# Side-chain replacements in an antibody Fv against a DUF2171 protein

The target is a DUF2171 domain-containing protein from Gluconacetobacter, possibly represented here by a single domain.

Target sequence: MIALSDIHAGMSVVGADGHPVGKVRSVEGATRLLLEDTPTDGDTHYLPTSHIVKITDQVHLDCPAATACTLFDQDLPAGENTT

Starting Fv: VH: EVQLVQSGAEVKKPGASVKVSCKASGYSFISSSWHWVRQAPGQGLEWIGYIHPKYSDTTYRRKFQGRVTMTADTSTSTVYMELSSLRSEDTAVYYCARTNVLEEDAYAFAYWGQGTLVTVSS VL: DVQVTQSPSSLSASVGDRVTITCRSSQSHKYWEDFNWLSWYLHKPGKAPQLLIYEASNRASGVPDRFSGSGSGTDFTLTISSLQPEDFATYYCQQSYMYSWTFGQGTKVEIK

Structure prediction before any mutation:
Amino acid sequence: MIALSDIHAGMSVVGADGHPVGKVRSVEGATRLLLEDTPTDGDTHYLPTSHIVKITDQVHLDCPAATACTLFDQDLPAGENTT
Amino acid sequence: EVQLVQSGAEVKKPGASVKVSCKASGYSFISSSWHWVRQAPGQGLEWIGYIHPKYSDTTYRRKFQGRVTMTADTSTSTVYMELSSLRSEDTAVYYCARTNVLEEDAYAFAYWGQGTLVTVSS
Amino acid sequence: DVQVTQSPSSLSASVGDRVTITCRSSQSHKYWEDFNWLSWYLHKPGKAPQLLIYEASNRASGVPDRFSGSGSGTDFTLTISSLQPEDFATYYCQQSYMYSWTFGQGTKVEIK
């Protein structure tokens, strides 16, 4: 069981391969992290918390970093999607 | 306990392909990364690449790109490494190894297969 | 790609000697300032490699306390405080970094 309260701004997020996914800017509710310094474009992105499996000095994901980056911004509220 | 059992030794001619298997036991197969490492005679350990079965992600060391393919069969908990266009320099013992983010040694190789000797000779 | 260089390439030692092996990586990334993904392995002919040290300084399960690791950034050290007969082997450091698990070239520890 992970505790989201153990996640703090500035912590690095790493994939299952140990590669960086970004740094935590904030924990947003129970469902997502706002990340900065992301490897896709250096900008901020949301990551679902459902892939977090371990918290140490870093936040560890159950998927490789490249896969984690495909999950960015998928938790949009209903009705905000565009074609 | 995680155990890795590899297929038996192979003798191949130059230009052929070889496919080595690594069968894992335990409940962590799909959530682990499975690495291949080789050691040629008189040489050190050389990382080849990995596969992460849950996401079907592969990454290969550049020198093997285009000659290596790694696959996983989740129904048998088995990973495979196929190396094509074999040369005498590919003669080596090939090891599979595991990393799992849930372990304290998350990015280190705590579990290894027994090794598979592949001999490439004319 | 990251290069990982060990020193020395080989050494001769007697049981009871203190042995020190060094490992230098060619790069330190911004994220590496937060953690050290450097490991040490023992390898004997005919056997699979055995993990000794992970994250630069943590002993793996079942590894005797005569083995210790230290260092950070680009420079790392494995120390065997009192060499035992079973410790004659080749030792490898290994760094996990940006799509690569790079091994050093190895250090062979032989009986004097």

Numbering is sequential along each chain. The target's site comprises the G15–P20 loop, strand residues including V14, K23, V53, K54, Q58 and H60, the D62–T67 stretch, and D37 and H51. All structures and binding effects are computed, and none is measured. Each variant is compared with the baseline, the best design up to that point.

## Heavy Y107I

Heavy Y107I is predicted to bind worse. This CDR-H3 tyrosine lies against target A16, D17, G18 and H60, and hydrogen-bonds to H60 and the G15 backbone. The variant cannot be placed reliably, plausibly because isoleucine lacks both ring and hydroxyl.

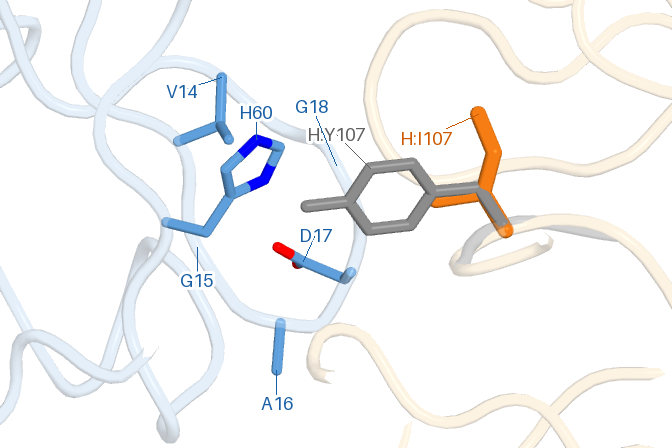
Heavy Y107I overlaid on the baseline pose near target V14–G18 and H60, with the old side chain gray, the new orange and target residues blue. Only one of the repeated predictions is pictured each time, with dashes for its possible hydrogen bonds; the text goes by what most predictions agree on, which may be fewer bonds.

## Light M98H

Light M98H ranks better and becomes the baseline. In CDR-L3, the methionine's backbone hydrogen-bonds to target H19, whereas histidine only grazes it. Heavy V101 meanwhile gains contact with target A16, so the benefit may be indirect.

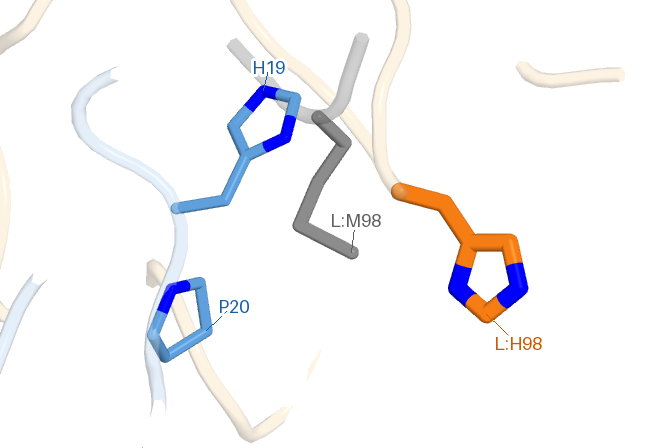
Light M98H beside target H19 and P20.

## Light Y31W

Light Y31W is predicted to be neutral and is not kept. The CDR-L1 tyrosine rests against target P20 and D37–P39, while tryptophan merely brushes K23 and D37. This suggests that the tyrosine's packing contributes little.

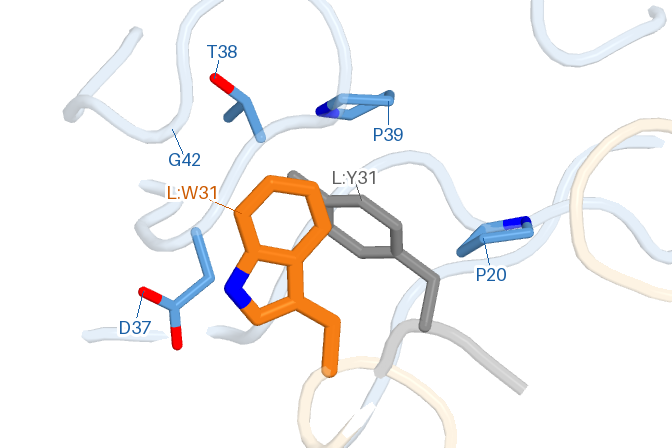
Light Y31W with target P20, D37–P39 and G42.

## Heavy Y107N

With heavy Y107N, predicted binding is far weaker. No dependable complex emerges. Asparagine can form hydrogen bonds, but is probably too short to bridge target G15 and H60 or cover the loop as tyrosine does.

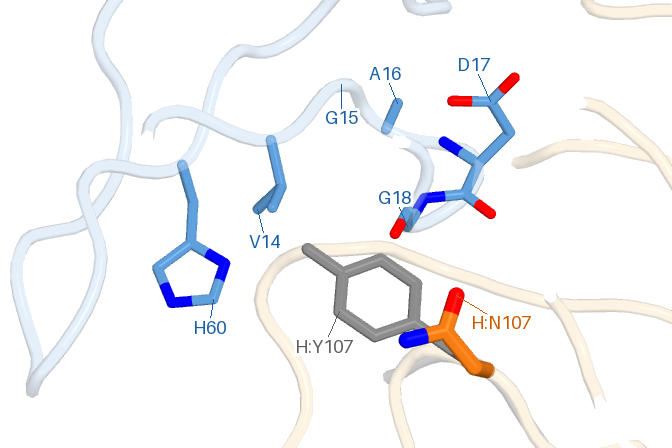
Heavy Y107N overlaid on the baseline pose near target V14–G18 and H60.

## Light W37P

Light W37P ranks far worse. The CDR-L1 tryptophan contacts target G18 and hydrogen-bonds to its backbone, while the variant's placement is uncertain. Proline removes the indole and restricts the backbone, and either change could be responsible.

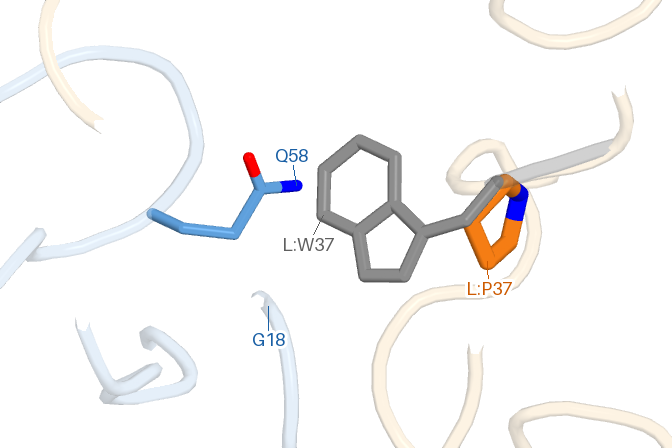
Light W37P overlaid on the baseline pose near target G18 and Q58.

## Light F35L

Light F35L is predicted to be beneficial and is carried forward. Both side chains reach from CDR-L1 to target V14 and P20, but leucine exchanges contact with S12 for Q58. A smaller, branched hydrophobe may fit this nonpolar patch more comfortably.

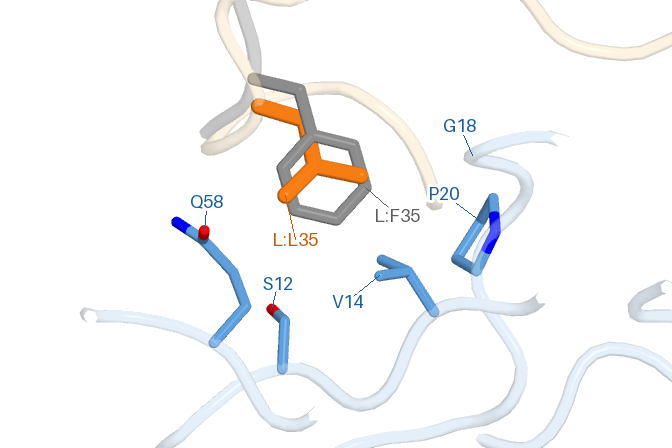
Light F35L among target S12, V14, G18, P20 and Q58.

## Heavy S33F

Heavy S33F ranks about the same, leaving the baseline unchanged. The CDR-H1 serine has no persistent target contact, whereas phenylalanine reaches A16, D17 and P64, and light Y31 gains contact with target D37. However, heavy Y50 loses its packing and hydrogen bond with target D17, and heavy D57 its hydrogen bond to target T67. Gains and losses apparently cancel.

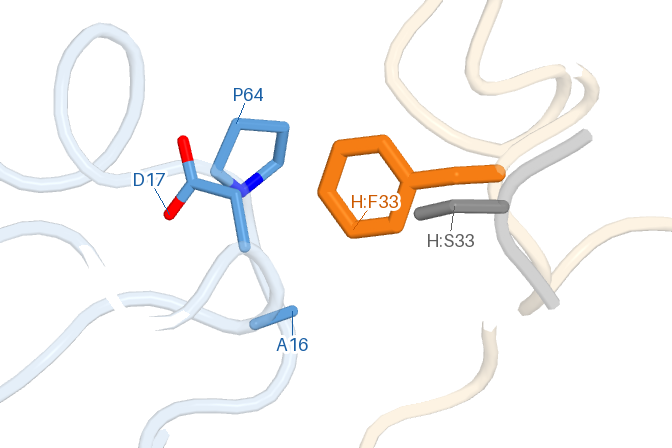
Heavy S33F with target A16, D17 and P64.

## Light L35Y

Light L35Y is predicted to bind far worse. Leucine sits against target V14, P20 and Q58, but tyrosine yields no trustworthy arrangement. Because phenylalanine is accommodated in earlier baselines, the likelier difficulty is the hydroxyl, which adds length and polarity.

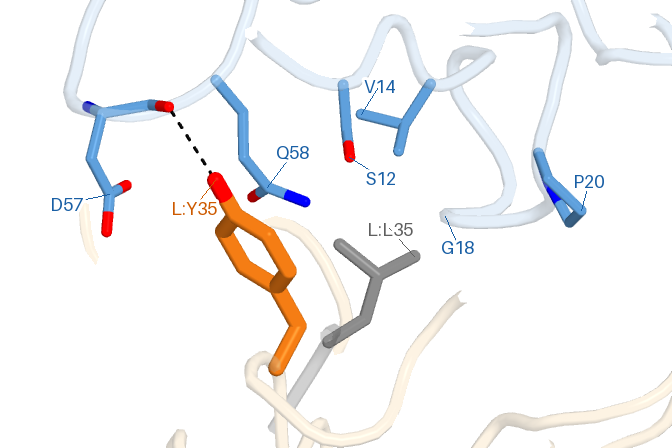
Light L35Y near target S12, V14, P20, D57 and Q58.

## Heavy V101W

Heavy V101W is predicted to be strongly deleterious. The CDR-H3 valine nestles against target A16, V53 and H60, and its backbone hydrogen-bonds to target K54. The variant has no well-defined binding mode, suggesting that an indole overfills this space.

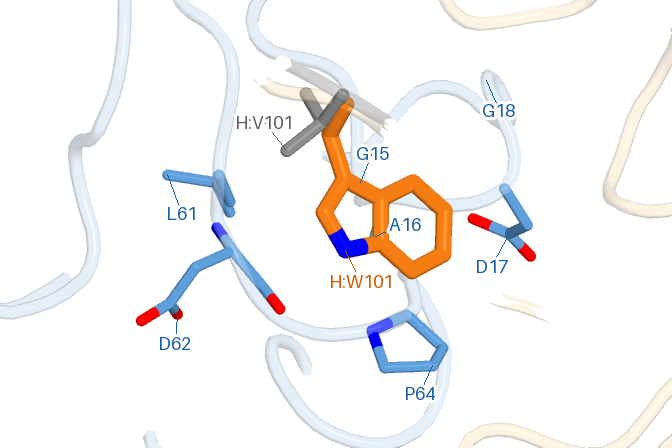
Heavy V101W overlaid on the baseline pose near target G15–G18, L61, D62 and P64.

## Heavy L102F

Predicted binding is weaker with heavy L102F. Either side chain contacts target V53, but neighbouring heavy V101 loses contact with target H60. The ring may shift CDR-H3 while adding no new partner.

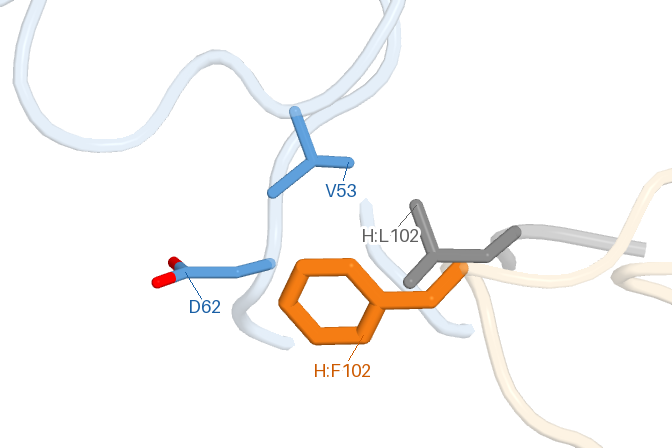
Heavy L102F beside target V53 and D62.

## Light Y31H

Light Y31H is predicted to bind better and joins the baseline. By this stage, the tyrosine has no consistent target contact. Histidine lies against target K23 and D37, hydrogen-bonding to D37 and, through its backbone, to K23. Its compact polar ring seems to suit this charged spot better than tyrosine or tryptophan.

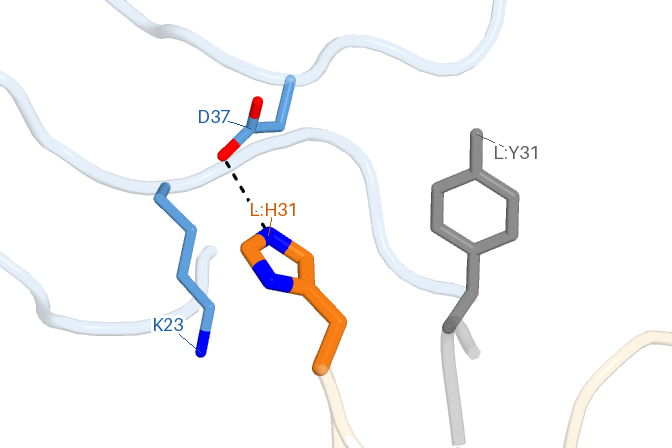
Light Y31H near target K23 and D37, with the previous binder overlaid on the new pose.

## Heavy Y107T

Heavy Y107T ranks far worse. The complex cannot be modelled with confidence. Threonine retains a hydroxyl, but presumably holds it too near the backbone to reproduce tyrosine's hydrogen bonds to target G15 and H60, and it has no ring to cover A16–G18.

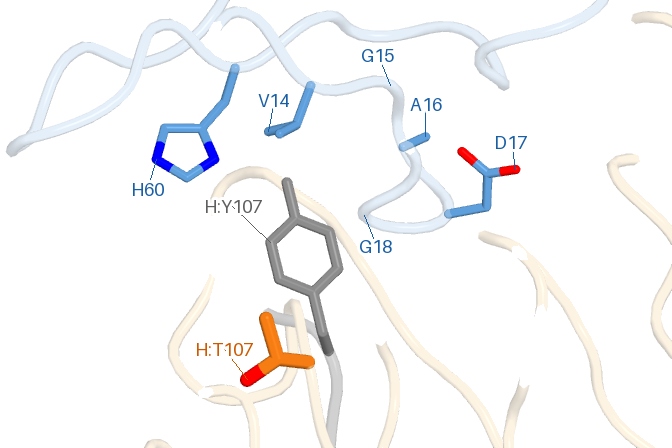
Heavy Y107T overlaid on the baseline pose near target V14–G18 and H60.

## Heavy D57H

With heavy D57H, predicted binding is stronger, and the replacement is kept. In CDR-H2, histidine preserves aspartate's contact with target P64 but not its hydrogen bond to T67, so the contacts do not explain the gain. Removing a negative charge near an acidic target is one possible reason.

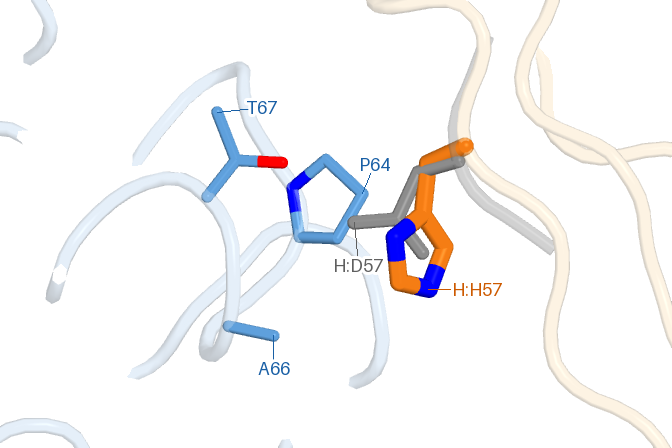
Heavy D57H with target P64, A66 and T67.

## Light Y99L

Light Y99L leaves predicted binding essentially unchanged and is not adopted. The CDR-L3 tyrosine leans on target H19, which leucine scarcely reaches. That aromatic contact appears dispensable.

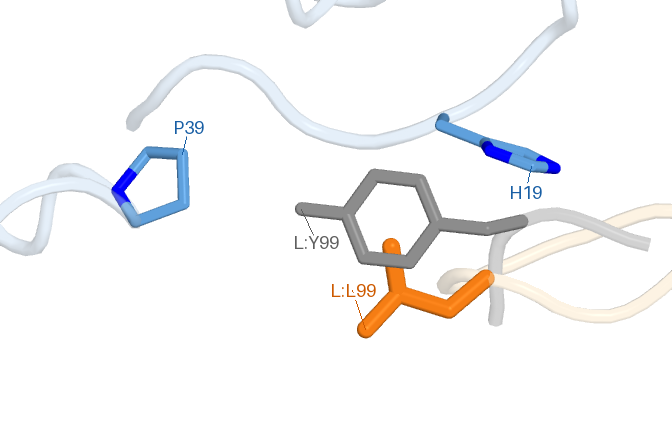
Light Y99L near target H19 and P39.

## Light S96R

Light S96R is predicted to be deleterious. The CDR-L3 serine only skims target D17 and H19. Arginine presses against G18 and H19, while heavy V101 gains contact with target A16 and light L35 with target S12. However, light D34 loses its hydrogen bond to target Q58, and light W37 loses both its Q58 contact and its hydrogen bond to the G18 backbone. These CDR-L1 interactions seem to outweigh the added packing.

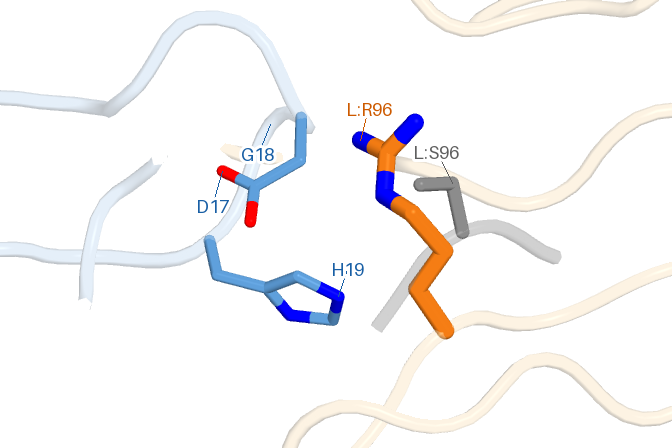
Light S96R beside target D17, G18 and H19.

## Heavy V101P

Heavy V101P is predicted to be neutral, so valine stays. Proline keeps the contact with target V53 and the backbone hydrogen bond to target K54, exchanging H60 for A16. Unlike tryptophan, it is close to valine in size, which may explain the tolerance.

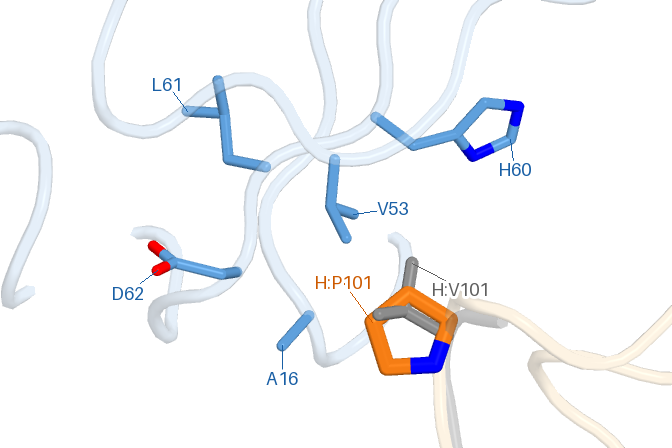
Heavy V101P among target A16, V53 and H60–D62.

## Heavy D57H with light Y31H/F35L/M98H

The best design overall combines heavy D57H with light Y31H/F35L/M98H. It ranks far better than the start, and its interface is predicted with confidence.

Final Fv: VH: EVQLVQSGAEVKKPGASVKVSCKASGYSFISSSWHWVRQAPGQGLEWIGYIHPKYSHTTYRRKFQGRVTMTADTSTSTVYMELSSLRSEDTAVYYCARTNVLEEDAYAFAYWGQGTLVTVSS VL: DVQVTQSPSSLSASVGDRVTITCRSSQSHKHWEDLNWLSWYLHKPGKAPQLLIYEASNRASGVPDRFSGSGSGTDFTLTISSLQPEDFATYYCQQSYHYSWTFGQGTKVEIK

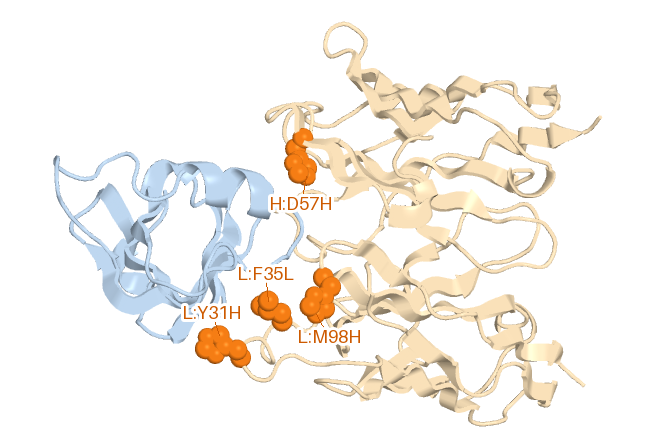
The final complex, with the target pale blue, the binder pale orange and side chains differing from the start as orange spheres.

In the heavy chain, the predictions favor tyrosine at 107, where ring and hydroxyl engage the target's G15–G18 loop and H60. Beside target V53, they favor a compact valine or proline at 101 and leucine over phenylalanine at 102. Histidine is preferred to aspartate at 57, against target P64. Heavy Y50, K54 and Y55 supply modelled polar contacts to target D17, D62 and H51, although no variant tests them.

In the light chain, the predictions favor histidine at 31 against target K23 and D37, leucine at 35 on target V14 and P20, and tryptophan at 37 against target G18. They also prefer serine at 96 and histidine at 98, while 99 accepts tyrosine or leucine. Light D34 adds a modelled salt bridge to target K23.

The predictions disfavor shorter, nonaromatic residues at heavy 107, proline at light 37, and added bulk at heavy 101 and 102 or light 35 and 96. Extra packing brings no predicted benefit in the variants where existing hydrogen bonds elsewhere are lost.